Student: The target is a DUF3892 family protein, with this sequence: MSKWPDYVITAVRYDGDTIERVRVYEGDGEQLTDRQTRSRTAVMLSLFVQRDYCTAYQDGNGEWRKGADVETVDVDGTTYIRTDGNDIASDDLGELPDF

The starting design is an 85-residue minibinder: SEKEFEEFVELLAAPDITMDDMGVVRDAASRVGKQMTSDKMKRMFAKALKAQAKELGEDPKALRAMVGPGMDPKVRKEVEKYVAQ

The two are predicted to dock like this:
Amino acid sequence: MSKWPDYVITAVRYDGDTIERVRVYEGDGEQLTDRQTRSRTAVMLSLFVQRDYCTAYQDGNGEWRKGADVETVDVDGTTYIRTDGNDIASDDLGELPDF
Amino acid sequence: SEKEFEEFVELLAAPDITMDDMGVVRDAASRVGKQMTSDKMKRMFAKALKAQAKELGEDPKALRAMVGPGMDPKVRKEVEKYVAQ
């Protein structure tokens, strides 16, 4: 059973209430590899075709721990990217560092 | 559905996509291309890919990278016509 989904978001840059860029690693079974930067639209496309995303954070030992699953919500015809599933008209990936 | 497909095509044309996103675009295009059921949908898809390649500076290699081996033959043919110019 793989620890990681297809992609893992470890940092986020917001532009107002929406994501501008995210730092993403590829889930490779037990490890995170191939660090990349992705646009908001790239994340939406990837989610649209049912690739799985989660967030992650480093613990006190510097090891990655899984945060929350990344989902989309639709608020008044507009799609937002969130980890809490709330119907709020903004993106929110929880507590991730800026980059 | 045709509505969902139109939403997908609009995402492909978004202005914030960069060359760094091409792996994701190719993955998404490949998965949707296997689900297309009409010639109209295939032509809309090919047109959107051509438009995005143009926005990225008309790099034919970027356009070919968007179209993987699992892509519908009609869509591939339309994209390749553009690239062959």

How does it sit on the target?

Tutor: All structures and outcomes here are computed predictions, not measurements. The binder's first two helices and their connecting loop lie against the target helix around residues 40 to 49. From helix 1, F8, L11 and L12 together cover the target's T41, M44, L45 and F48. In the loop, A14 and I17 touch target T41, while D16 hydrogen-bonds to its side chain and backbone.

From helix 2, D21 hydrogen-bonds likewise to target S39, and V24 rests against target R38, A42 and S46. Binder A28 and R31 meet target V49, and D27 forms a salt bridge with target R51.

Student: If the first trial introduces E7L+P69E+E78K, does the binder hold the target more firmly?

Tutor: Yes, more firmly in the prediction, and this becomes the running best. Binder E7, in helix 1, has no stable contact, whereas leucine lies against target F48, although binder L12 loses touch with target L45. Positions 69 and 78 stay out of the interface. Covering an aromatic ring with a nonpolar side chain plausibly helps, but the substitutions are not tested separately.

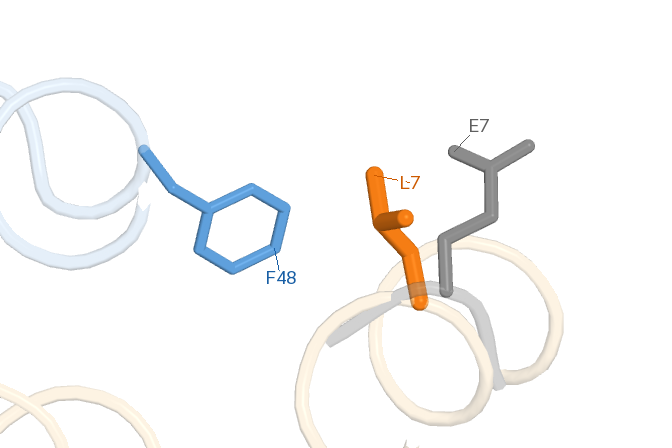
E7L beside target F48, with the old side chain gray, the new one orange and target residues blue. Each close-up shows one of several predicted models, with close polar atoms joined by dashes; some don't hold up in repeat predictions, and the text doesn't count them.

Student: Is binding worse or better with D16E+D20E+D27Y?

Tutor: Predicted binding is far worse. No reliable placement emerges, so the new contacts are unknown. Glutamate may be too long to keep the hydrogen bonds from binder D16 to target T41, and tyrosine cannot reproduce D27's salt bridge with target R51. Binder D20 only grazes target T37 to begin with.

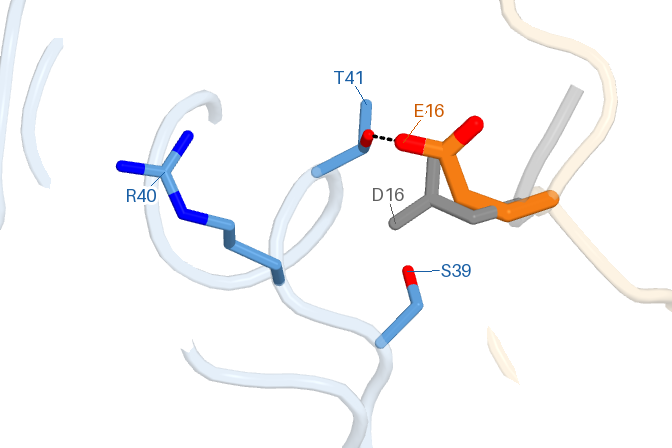
D16E with target S39, R40 and T41.

Student: Does D16L+A28Y undermine what the running best does well?

Tutor: Yes, it is predicted to undermine it badly, leaving the binding mode uncertain. Leucine's side chain cannot hydrogen-bond to target T41. Binder A28 sits close against target L45 and V49, where a tyrosine ring may not fit. Either change could be responsible.

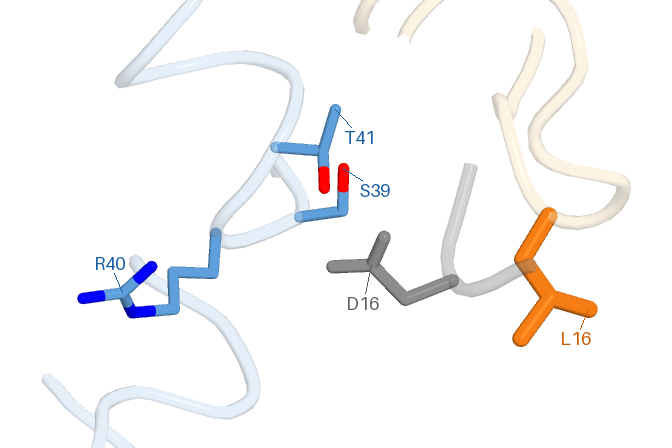
D16L laid onto the earlier design's pose, with target S39, R40 and T41.

Student: Does E4H+L11I+D20M favour or disfavour binding?

Tutor: It strongly disfavours binding in the model. Binder L11 touches target T41, M44 and L45, while isoleucine shifts to L45 and F48. Histidine keeps position 4 against target F48, and methionine makes fuller contact with target T37. Isoleucine branches nearer the backbone and may fit leucine's site poorly, though this trial does not isolate it.

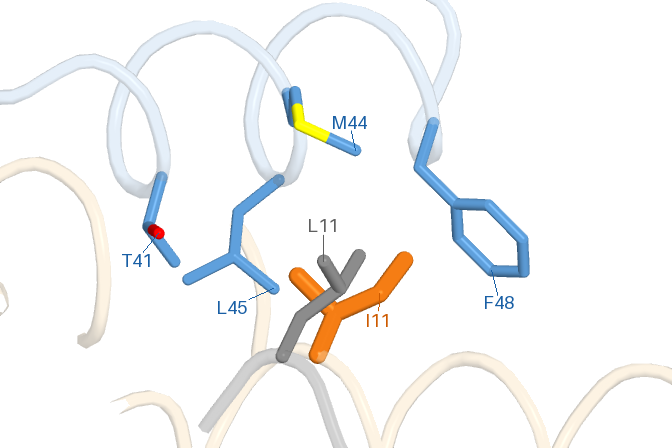
L11I with target T41, M44, L45 and F48.

Student: Would A14G+V24I bind any differently from the running best?

Tutor: Yes, it is expected to bind much more weakly. Glycine removes the binder loop's methyl contact with target T41. The larger I24 keeps target R38 and A42 but trades S46 for Y7, and binder A28 comes away from target L45. A looser loop or a nudged helix 2 could explain the loss.

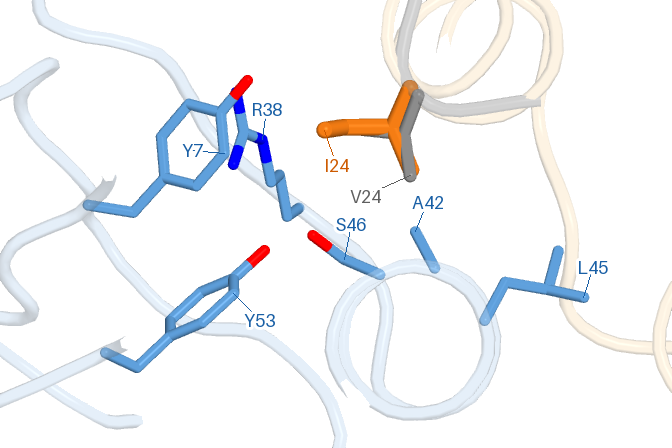
V24I with target Y7, R38, A42, L45, S46 and Y53.

Student: With L11I+R31N, would the binder hold on more firmly?

Tutor: No, much less firmly, according to the prediction. Isoleucine keeps target T41 and L45 but again loses M44, suggesting that leucine's shape matters. In helix 2, asparagine still touches target V49, but lacks arginine's hydrogen bond to that backbone and its contact with target R51.

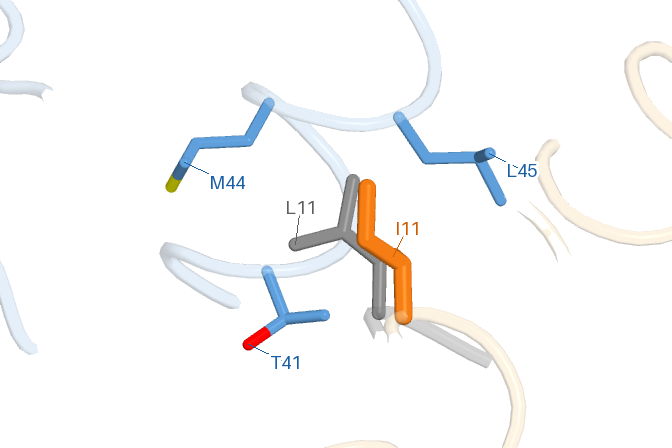
L11I with target T41, M44 and L45.

Student: Is binding better or worse with E4V+Q52R+K54R?

Tutor: Far worse, as modelled. Valine touches target F48, as glutamate does, and neither helix 3 position has a lasting target contact. However, binder F8 loses target F48 and binder L11 loses target M44. Helix 1 may sit less snugly, but which substitution causes that is unclear.

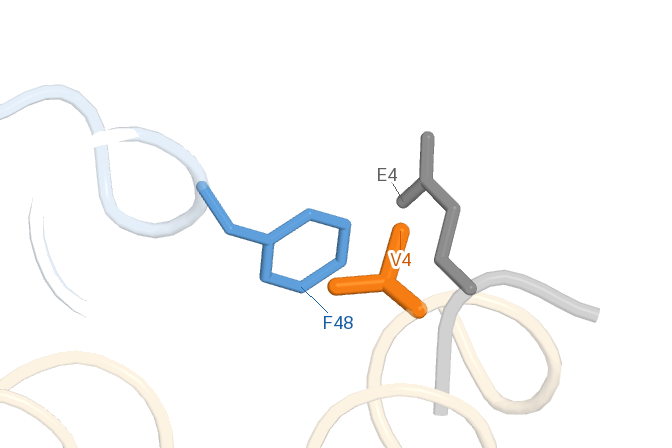
E4V beside target F48.

Student: Does L11H+D16T+I17Q undercut the running best?

Tutor: Yes, predicted binding falls sharply, with no trustworthy arrangement of the complex. All three original binder residues meet target T41, and L11 also covers M44 and L45. Making two nonpolar side chains polar while removing the aspartate probably disrupts both packing and hydrogen bonding there.

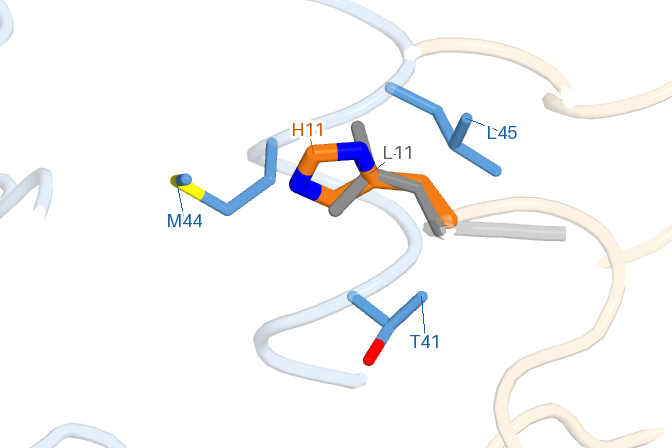
L11H with target T41, M44 and L45.

Student: Does I17V+R31K work for or against binding?

Tutor: Against it, in the prediction. The smaller valine still reaches target T41 from the binder's loop. Lysine still touches target V49, but loses the backbone hydrogen bond and the packing against target R51. It may keep the cost of a positive charge near R51 with less to compensate.

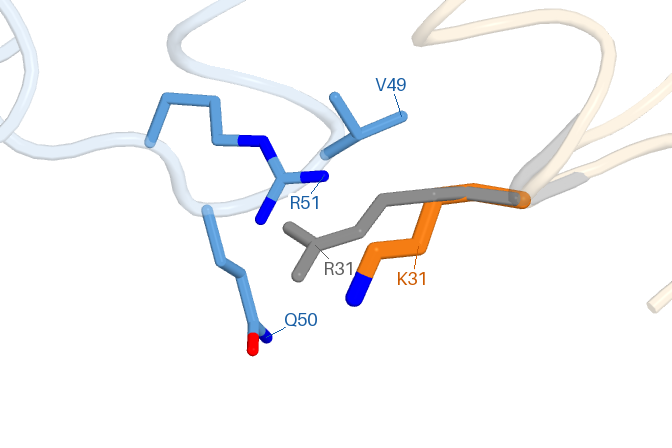
R31K with target V49, Q50 and R51.

Student: Would E4A+A28Y change how strongly the binder binds?

Tutor: Yes, computed binding is much weaker, and the binder cannot be placed with confidence. Alanine shortens a side chain that touches target F48, while tyrosine again adds bulk where binder A28 meets target L45 and V49. Both A28Y trials fare alike, which suggests crowding, though each includes another substitution.

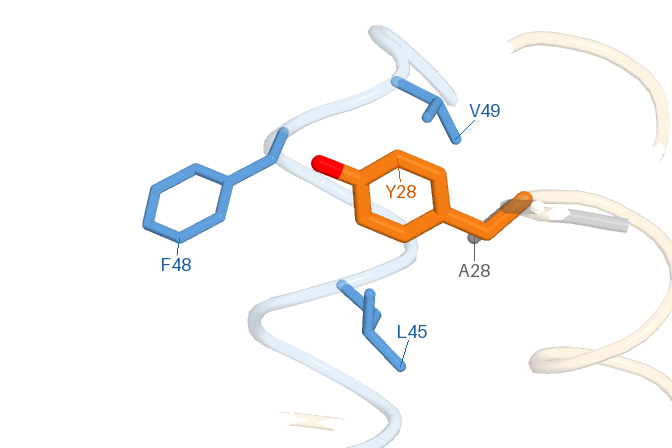
A28Y with target L45, F48 and V49.

Student: Would K3M+E10Q give a firmer hold?

Tutor: Yes, a firmer hold is predicted, and both substitutions join the running best. Neither of these helix 1 positions makes a consistent target contact before or after, so the contacts do not explain the gain.

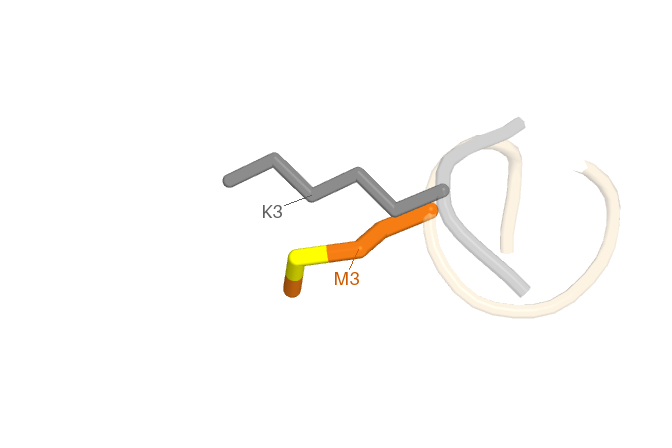
K3M, with no target residue near enough to be drawn.

Student: Is binding worse or better with L11S+D21L?

Tutor: Far worse in the model, which finds no dependable pose. Serine is small and polar, probably a poor replacement for leucine against target T41, M44 and L45. At binder position 21, leucine lacks the carboxylate that hydrogen-bonds to the side chain and backbone of target S39.

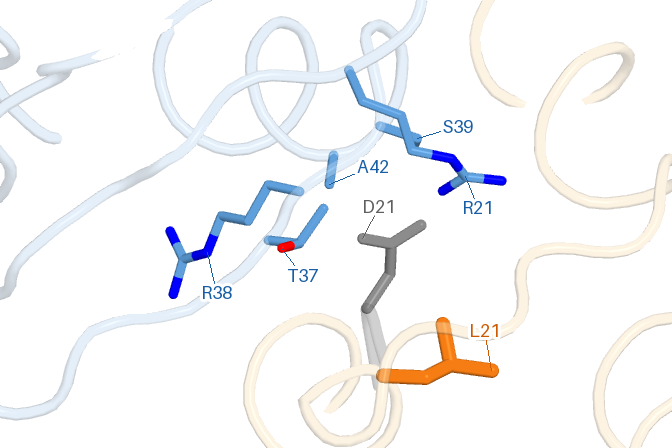
D21L with target R21, T37, R38, S39 and A42.

Student: Does R31T+M41Q+E58M undermine the running best?

Tutor: No, it is predicted to build on it, and becomes the new running best. Threonine gives up the backbone hydrogen bond to target V49 but still packs there, and hydrogen-bonds to target R51. Replacing charge repulsion with a hydrogen bond is a likely benefit. Binder positions 41, in helix 3, and 58, in a loop, make no regular target contact either way.

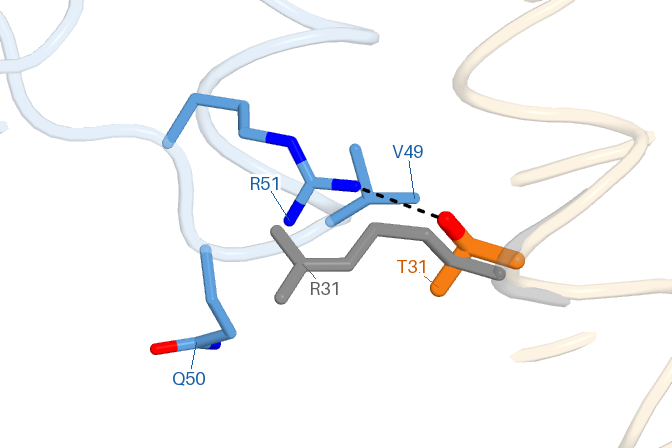
R31T with target V49, Q50 and R51.

Student: Does A14S+T31R favour or disfavour binding?

Tutor: It disfavours predicted binding. Serine keeps the loop's contact with target T41 and adds a hydrogen bond. Arginine regains its bond to the backbone of target V49, but brings positive charge back beside target R51 and loses threonine's bond to it. That may outweigh anything serine offers.

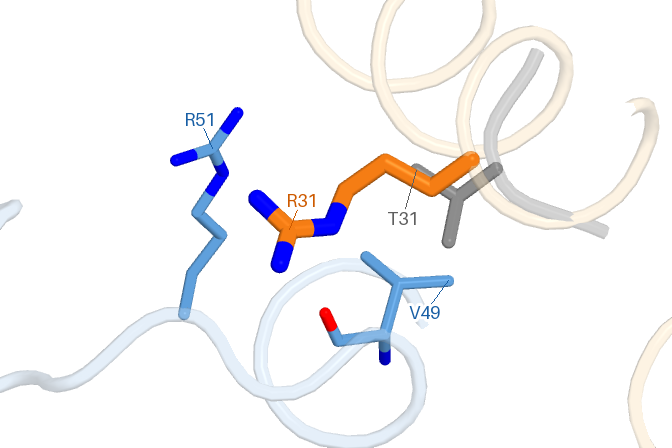
T31R with target V49 and R51.

Student: Would M19P+T31R+Q52E bind differently from the running best?

Tutor: Yes, far more weakly, by the prediction. Arginine again sits near target R51. Binder positions 19 and 52 remain outside the interface, yet binder A28 loses target L45. Proline near the start of helix 2 might alter how that helix sits, adding to the cost.

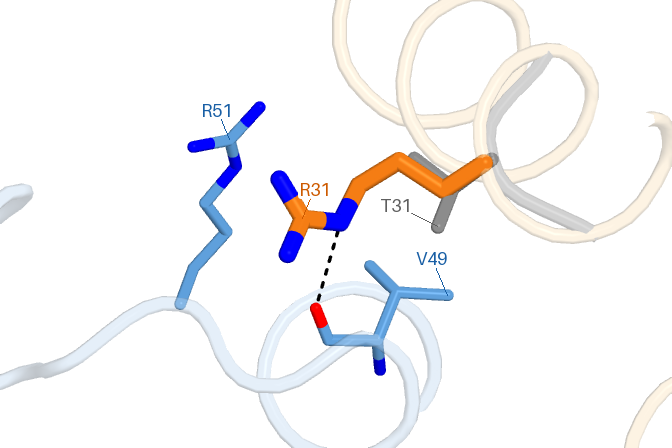
T31R beside target V49 and R51.

Student: With T31R+K42A+M66I, would the binder grip more firmly?

Tutor: No, the modelled grip is weaker. Binder positions 42 and 66, in helices 3 and 4, have no persistent target contact in either form. Arginine once more replaces the hydrogen bond to target R51 with a like charge. Every trial restoring it loses ground, which supports threonine here, although that substitution never appears alone.

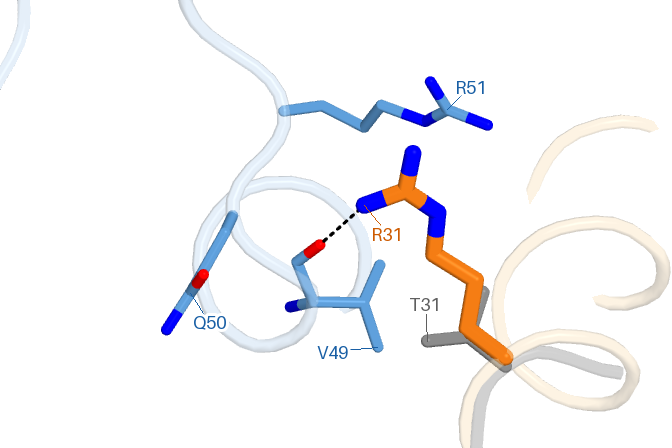
T31R with target V49, Q50 and R51.

Student: Which design is best overall?

Tutor: The one carrying K3M+E7L+E10Q+R31T+M41Q+E58M+P69E+E78K. It is predicted to bind far better than the start, with a confidently modelled interface. Its sequence is: SEMEFELFVQLLAAPDITMDDMGVVRDAASTVGKQMTSDKQKRMFAKALKAQAKELGMDPKALRAMVGEGMDPKVRKKVEKYVAQ

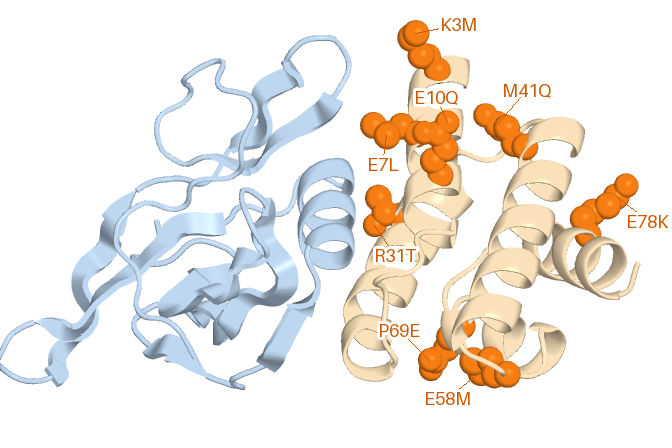
The final complex, with the target pale blue, the binder pale orange and side chains that differ from the start as orange spheres.

Student: What does this target want from a binder?

Tutor: The predictions favour nonpolar cover for target M44, L45 and F48, supplied by binder L7, F8 and L11, with E4 also against F48. Around target S39 and T41, they favour short hydrogen-bond acceptors, binder D21 and D16, supported by packing from A14 and I17. Along helix 2, they favour compact side chains: V24 against target R38, A42 and S46, and A28 against L45 and V49. Target R51 appears best served by an acidic partner, binder D27, and a small, neutral hydrogen-bonding one, T31.

Because the substitutions come in groups, the cautions are inferences. The predictions argue against isoleucine or polar residues at binder position 11, extra bulk at 24 or 28, glycine at 14, proline at 19, replacing the aspartates at 16, 21 and 27, and placing positive charge beside target R51.